The nanobody in this study covered a surface built from several strands and two loops of a DUF6174 domain-containing protein from Bacterioplanoides sp. One loop displayed a phenylalanine and a proline, while the other was rich in acidic side chains.

Target sequence: MKSSYLMLMLGITTGCSWLAHSPAEAPENYTMRVTQQCFCHPQFSGPFDIEIRQGAPYRAVRSSDGKAIPLSWVGNEVPDLAVIMRRIQQAEAQAAYQLEINWSDEAGIPSSVYIDRSEMIADDEVTYRIENFQRL

Starting nanobody: QVQLVESGGGLVQAGGSLRLSCAASGSTFSSYNMGWYRQAPGKERELVAAIRWNGGSAYYADSVKGRFTISRDNAKNTVYLQMNSLKPEDTAVYYCAALNPREFEEYWGQGTQVTVSS

Folding the sequences together gives this model.
Amino acid sequence: MKSSYLMLMLGITTGCSWLAHSPAEAPENYTMRVTQQCFCHPQFSGPFDIEIRQGAPYRAVRSSDGKAIPLSWVGNEVPDLAVIMRRIQQAEAQAAYQLEINWSDEAGIPSSVYIDRSEMIADDEVTYRIENFQRL
Amino acid sequence: QVQLVESGGGLVQAGGSLRLSCAASGSTFSSYNMGWYRQAPGKERELVAAIRWNGGSAYYADSVKGRFTISRDNAKNTVYLQMNSLKPEDTAVYYCAALNPREFEEYWGQGTQVTVSS
């Protein structure tokens, strides 16, 4: 449950928080396994195990063989949480044709995200899958 | 399970044309977005063209725009790539792909060779 918008005394939240909780920022320190499926270059599909420290890529490996990948891919061709959350926000702001989010046990962290930006455009669909998320 | 079989590759002179076909076996071809990738020797596999399951606008890589046309025939479970004004740099193995990202499904064909001689 999370809906971010400016709150006054709206009792919509089922938690104790009254503030619009911006989904804006990924944790600064975490690990996760990320996979994406799209009409994109297959080498970036994953799964990858990535580690972010102080908001920047620290370590990244291909999950299948443990081999390192360039850190420059992380946050670009290989999405980290900051990228995924930004794409969710963009899909909401642009009224994407479909947006489906399954949430993990960790508050505000998705386990999967499907985005279809346009009903009629072939390369506008992507699914992100997030596994093994650990904050720290 | 979906199986994809490409055909129509071959040797052609520069300026010529080829039409690739990708036949799918499976009960739900109409639920997949279809695409063509290519891989030249020593290069990364790249997306060439894609067409949505519902027949919306096609995507084309800049290197092939205006020369290649993707189309699909759901009654025949087949996707096509019409390649006109072929250049030697179009030489590659061409792969058909079927994606349903909502269901996290992805299938690939084994590829068909296209060779464009100068």

Residues are numbered sequentially along each chain, without an antibody numbering scheme. All structures and outcomes were computed, and none was confirmed by experiment. Each mutant was made from, and compared with, the best design so far, called the template.

## R52H

The R52H mutant was predicted to bind less avidly than the template. Arg52, in CDR2, had formed salt bridges with the target's Asp116 and Glu125 and hydrogen bonds to the backbone of Ser118 and Glu119. The mutant could not be placed reliably, but a shorter, mostly neutral histidine probably could not sustain that network.

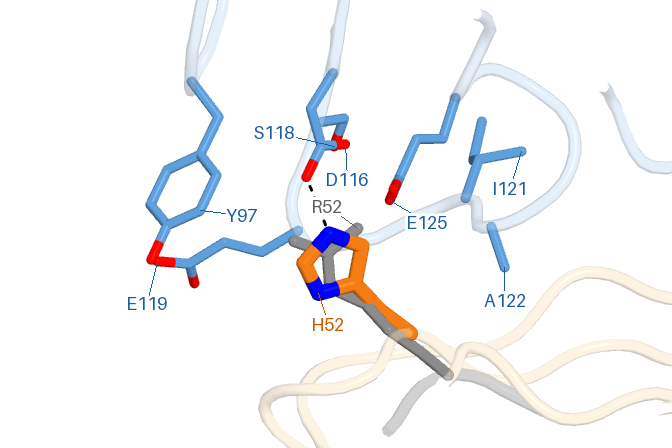
R52H near target Asp116, Glu119 and Glu125, with the old side chain gray, the new one orange and target residues blue. Throughout, dashed lines are the polar contacts of just the one model drawn; some don't hold up in repeat predictions, and the text doesn't count them.

## N33Q + G56H + S57L

Predicted affinity for N33Q + G56H + S57L went down. In CDR1, Asn33 had hydrogen-bonded to target Glu125. In CDR2, Gly56 had grazed target Met120, and Ser57 had paired backbones with Met120 and Ala122. Larger side chains may have crowded these spots, though the new pose was uncertain.

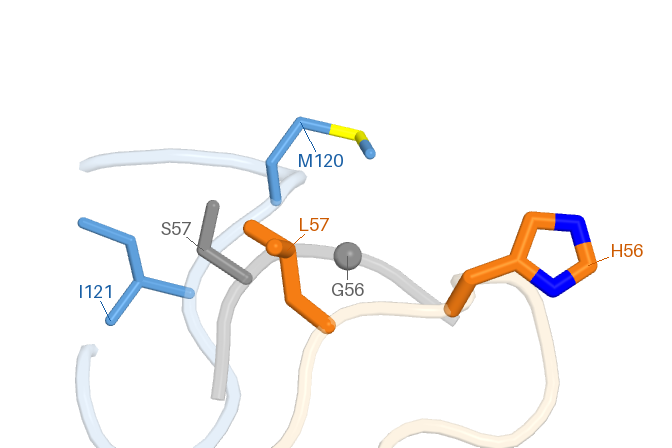
S57L and G56H beside target Met120 and Ile121.

## G56M + R102W

Swapping in G56M + R102W gave a much weaker binder in the model, with no dependable pose. CDR3's Arg102 had made a salt bridge to target Glu100 and a hydrogen bond to Gln98. Tryptophan cannot supply that charge, although replacing the flexible Gly56 could also have hurt.

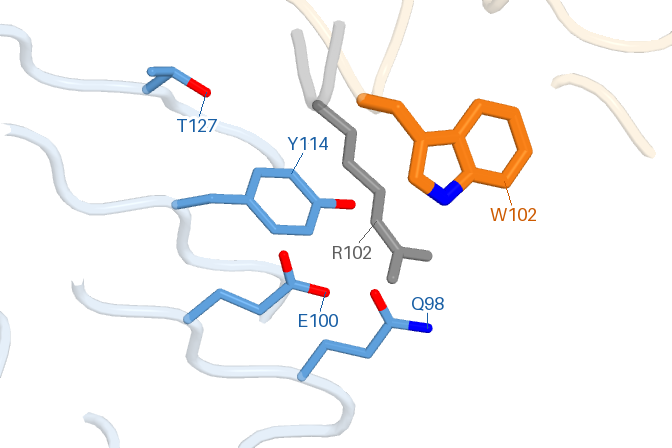
R102W, overlaid on the earlier pose, with target Gln98, Glu100 and Tyr114.

## L99M + F104I

Relative to the template, L99M + F104I made a poorer predicted binder. In CDR3, Leu99 had rested against target Cys38 and Phe39, and Phe104 had lain across Thr35, Gln37, Thr127 and Arg129. The new contacts were unresolved, but both replacements stayed hydrophobic, suggesting that shape mattered at one or both positions.

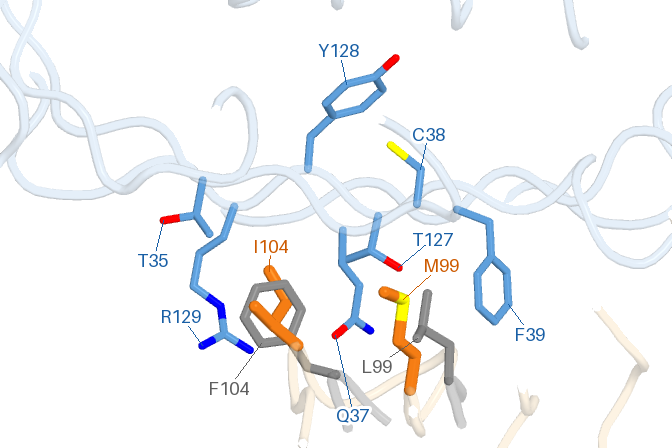
F104I and L99M with target Gln37, Phe39, Thr127 and Arg129.

## P101G

Introducing P101G led to far looser predicted binding. Pro101, in CDR3, had leaned on target Glu125 while its backbone hydrogen-bonded to Thr127. No convincing pose emerged; glycine presumably gave up the packing and left the loop more flexible.

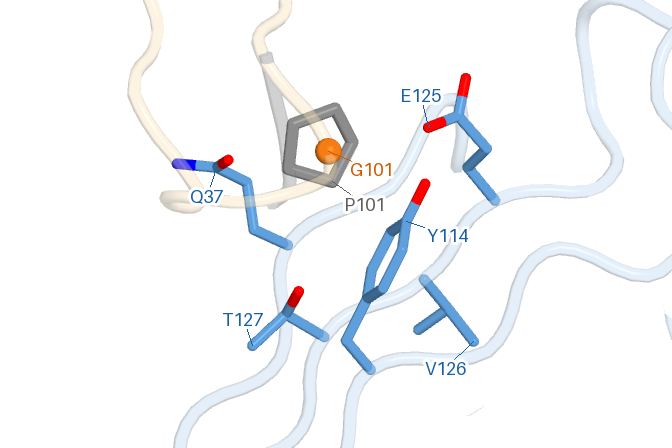
P101G, overlaid on the earlier pose, near target Glu125 and Thr127.

## S57T + A97H + F104Y

The computed affinity of S57T + A97H + F104Y came out behind the template's. The substitutions added a branch beside Ser57's backbone pairing, a ring where Ala97 had skimmed target Phe39, and a hydroxyl to the well-packed Phe104. With the placement in doubt, none could be singled out.

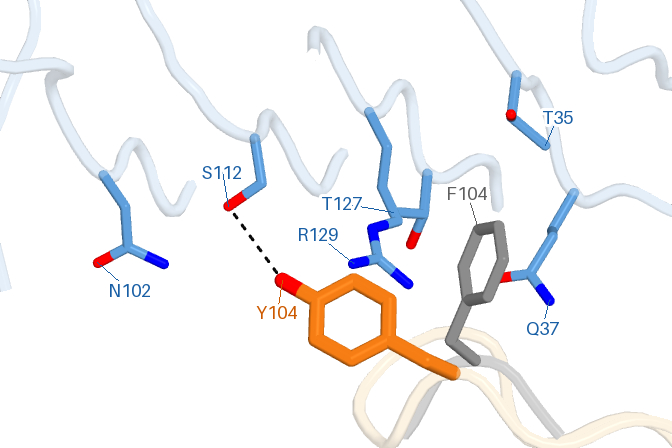
F104Y among target Thr35, Gln37, Thr127 and Arg129.

## S57R + L99P

The S57R + L99P mutant was expected to bind far less avidly, and its pose was unsettled. Arginine brought bulk to the close approach between CDR2 and target Met120 and Ala122. Proline removed the leucine that had met Cys38 and Phe39, and may have bent CDR3.

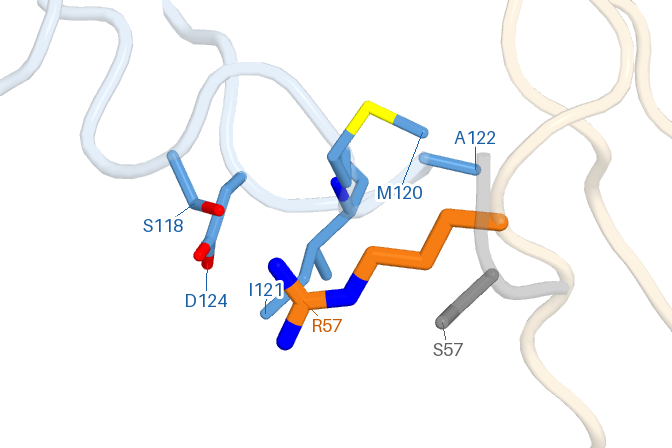
S57R, overlaid on the earlier pose, near target Met120 and Ala122.

## P101I

Predicted affinity for P101I went up, making it the new template. Ile101 kept the backbone hydrogen bond to target Thr127 and the contact with Glu125, and also reached Gln37, Cys38, Phe39, Tyr114 and Val126. The branched hydrophobic side chain apparently filled space that proline had left open, outweighing the loss of binder Arg102's hydrogen bond to target Gln98.

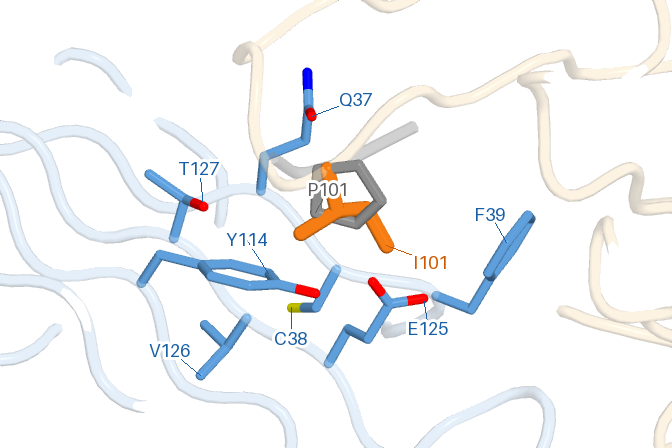
P101I surrounded by target Gln37, Phe39, Tyr114 and Val126.

## G56D + F104I

With G56D + F104I swapped in, the nanobody ended up a far weaker predicted binder, lacking a trustworthy pose. Aspartate put negative charge near the target's acidic loop, and isoleucine again removed the flat ring lying over Thr127 and Arg129. Either could have been costly.

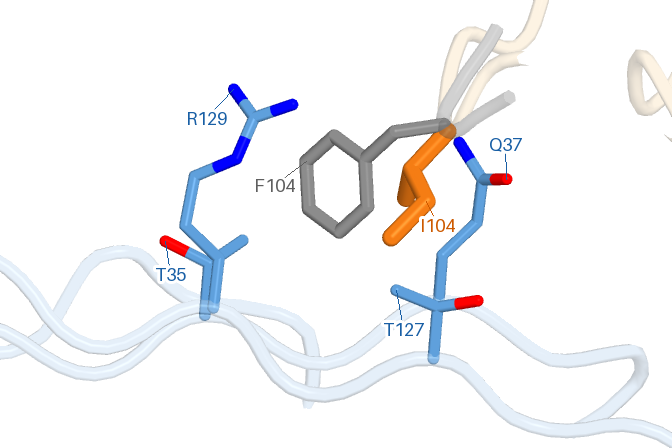
F104I, overlaid on the earlier pose, with target Gln37, Thr127 and Arg129.

## M34G + G55N + R102K

Relative to the template, M34G + G55N + R102K made a better predicted binder, and all three were kept. Asn55 added a hydrogen bond to the backbone of target Glu119, where glycine had made no steady contact. Lys102 preserved the salt bridge to Glu100 and the packing on Tyr114, while CDR1 position 34 still only brushed Phe39.

Binder Arg52 traded its salt bridge with target Glu125 for packing, and Ser57 lost its backbone-to-backbone bond with Met120 but gained packing there. The new hydrogen bond plausibly helped, though it was not tested alone.

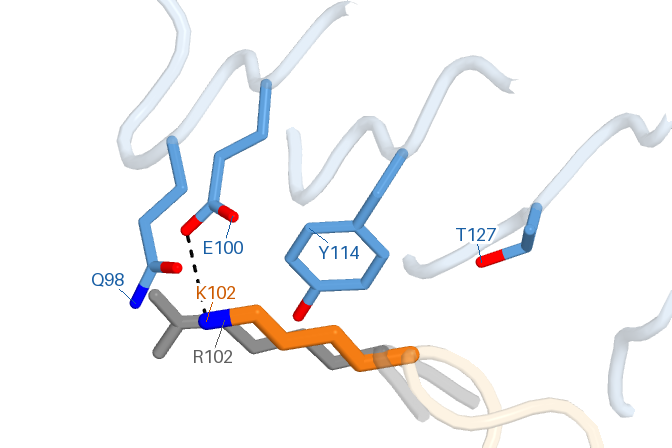
R102K with target Gln98, Glu100 and Tyr114.

## F104L + E105V

Introducing F104L + E105V loosened predicted binding greatly and left the pose unclear. Phe104 had covered target Thr35 through Gln37, Thr127 and Arg129, whereas its CDR3 neighbor Glu105 had hardly met Gln37. That made the lost ring the likelier cause.

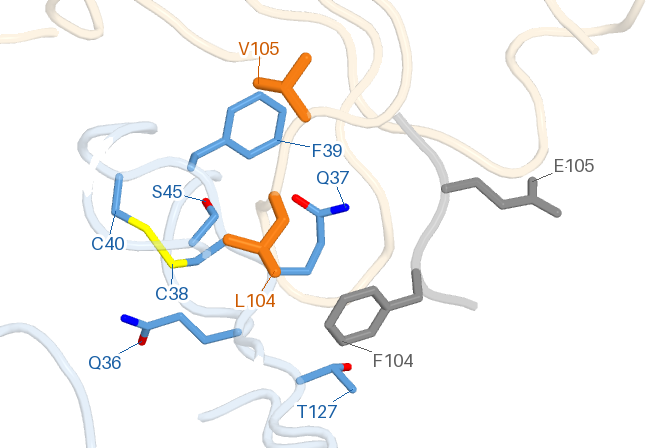
F104L and E105V, overlaid on the earlier pose, near target Gln36, Gln37 and Thr127.

## N33G + E103R

The modelled affinity of N33G + E103R came out ahead, and it became the template. Gly33 gave up asparagine's hydrogen bond to target Glu125 and most of its contact with Phe39. Arg103, like the glutamate before it, scarcely reached target Arg129. The gain may have been indirect, since binder Ile101 picked up packing on Tyr114 and Lys102 a hydrogen bond to Gln98.

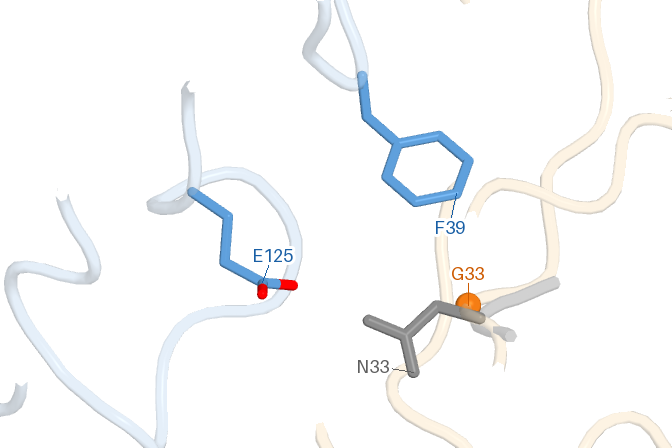
N33G beside target Phe39 and Glu125.

## W53S + A58S

The W53S + A58S mutant was predicted to bind more avidly and was carried forward. Direct contacts did not explain this: in CDR2, position 53 had no steady partner before or after, and position 58 stayed at the fringe of target Ala122. The loops may have settled differently, as Arg52 regained its salt bridge to target Glu125, Leu99 packed against Gln37, and Ile101 against Thr127.

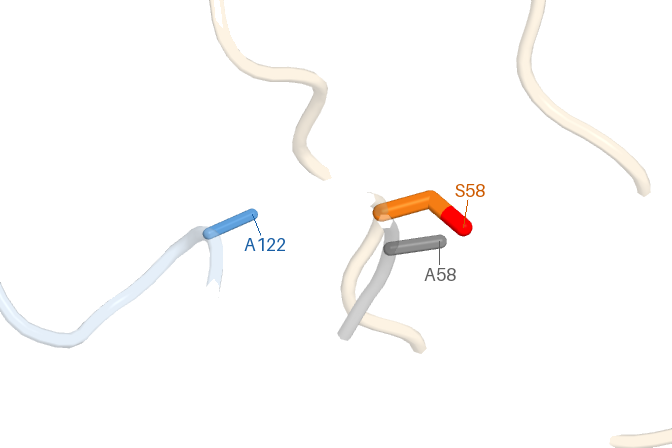
A58S next to target Ala122.

## G34F + N55D + I101E

Predicted affinity for G34F + N55D + I101E fell sharply. Glu101 kept the backbone bond to target Thr127 but lost contact with Cys38, Phe39 and Val126, and set a negative charge beside Glu125. Asp55 lost the hydrogen bond to Glu119, while Phe34 remained marginal to the interface. Lost contacts and repulsion from the acidic surface probably combined.

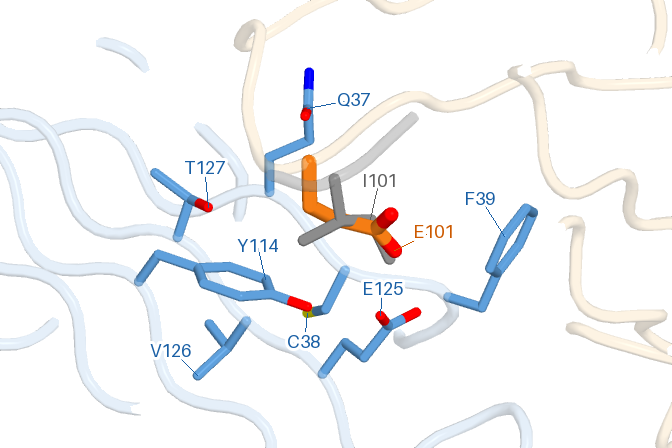
I101E with target Phe39, Tyr114, Glu125 and Val126.

## G33N + N55G + I101P

Swapping in G33N + N55G + I101P, which restored three starting residues, gave a far weaker binder in the model. Asn33 recovered its hydrogen bond to target Glu125, but Pro101 no longer reached Gln37, Cys38, Phe39 or Val126. Both Gly55 and Arg52 were left without a bond to Glu119's backbone. The drop fitted the earlier gain from P101I alone, though the other reversions may have contributed.

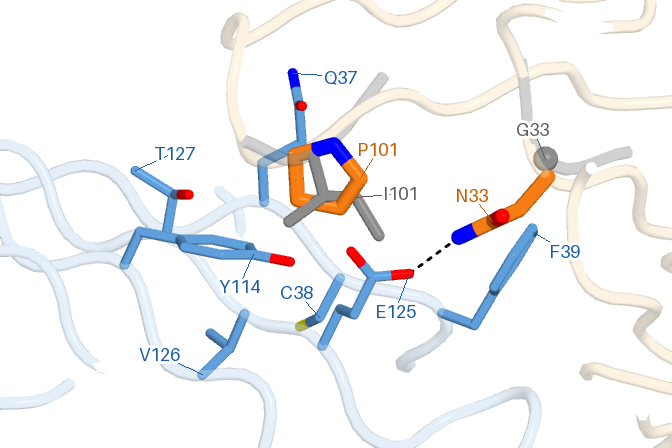
I101P and G33N with target Phe39, Tyr114 and Glu125.

## S57G + N100I

Relative to the template, S57G + N100I made a poorer predicted binder. Ser57 had packed against target Met120 and hydrogen-bonded to its backbone, and glycine did neither. In CDR3, Ile100 only grazed target Gln37, as asparagine had, so losing serine seemed the likelier cause.

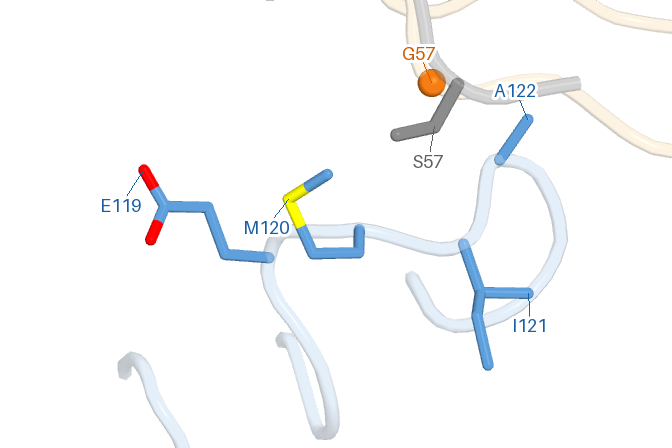
S57G near target Met120 and Ala122.

## The resulting design

The best design overall was the W53S + A58S mutant, carrying N33G + M34G + W53S + G55N + A58S + P101I + R102K + E103R relative to the start. It was predicted to bind far better than the starting nanobody, with a confidently modelled interface.

Final nanobody: QVQLVESGGGLVQAGGSLRLSCAASGSTFSSYGGGWYRQAPGKERELVAAIRSNNGSSYYADSVKGRFTISRDNAKNTVYLQMNSLKPEDTAVYYCAALNIKRFEEYWGQGTQVTVSS

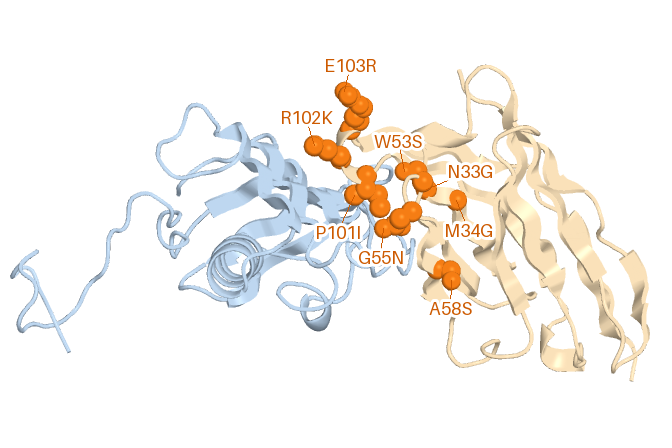
The final complex, with the target pale blue, the binder pale orange and side chains that differ from the start as orange spheres.

## What this target wants

In CDR3, the predictions favored a branched hydrophobic residue at 101, where isoleucine fitted among target Phe39, Tyr114 and Val126. They also favored leucine at 99, a positive charge at 102 facing target Glu100, and phenylalanine at 104, although those preferences rested on combined substitutions.

In CDR2, they favored arginine at 52 for the target's Asp116 and Glu125, with small polar residues, Asn55 and Ser57, bonding to the backbone of the acidic loop. Framework residues Tyr37, Glu44, Leu47 and Trp108, never varied, cradled the target's Phe39 to Gln43 loop.

The changes to avoid, by these predictions, were histidine at 52 and glycine at 101 and, less certainly, bulk at 56 or 57, loss of the ring at 104, and new negative charge near the target's acidic residues.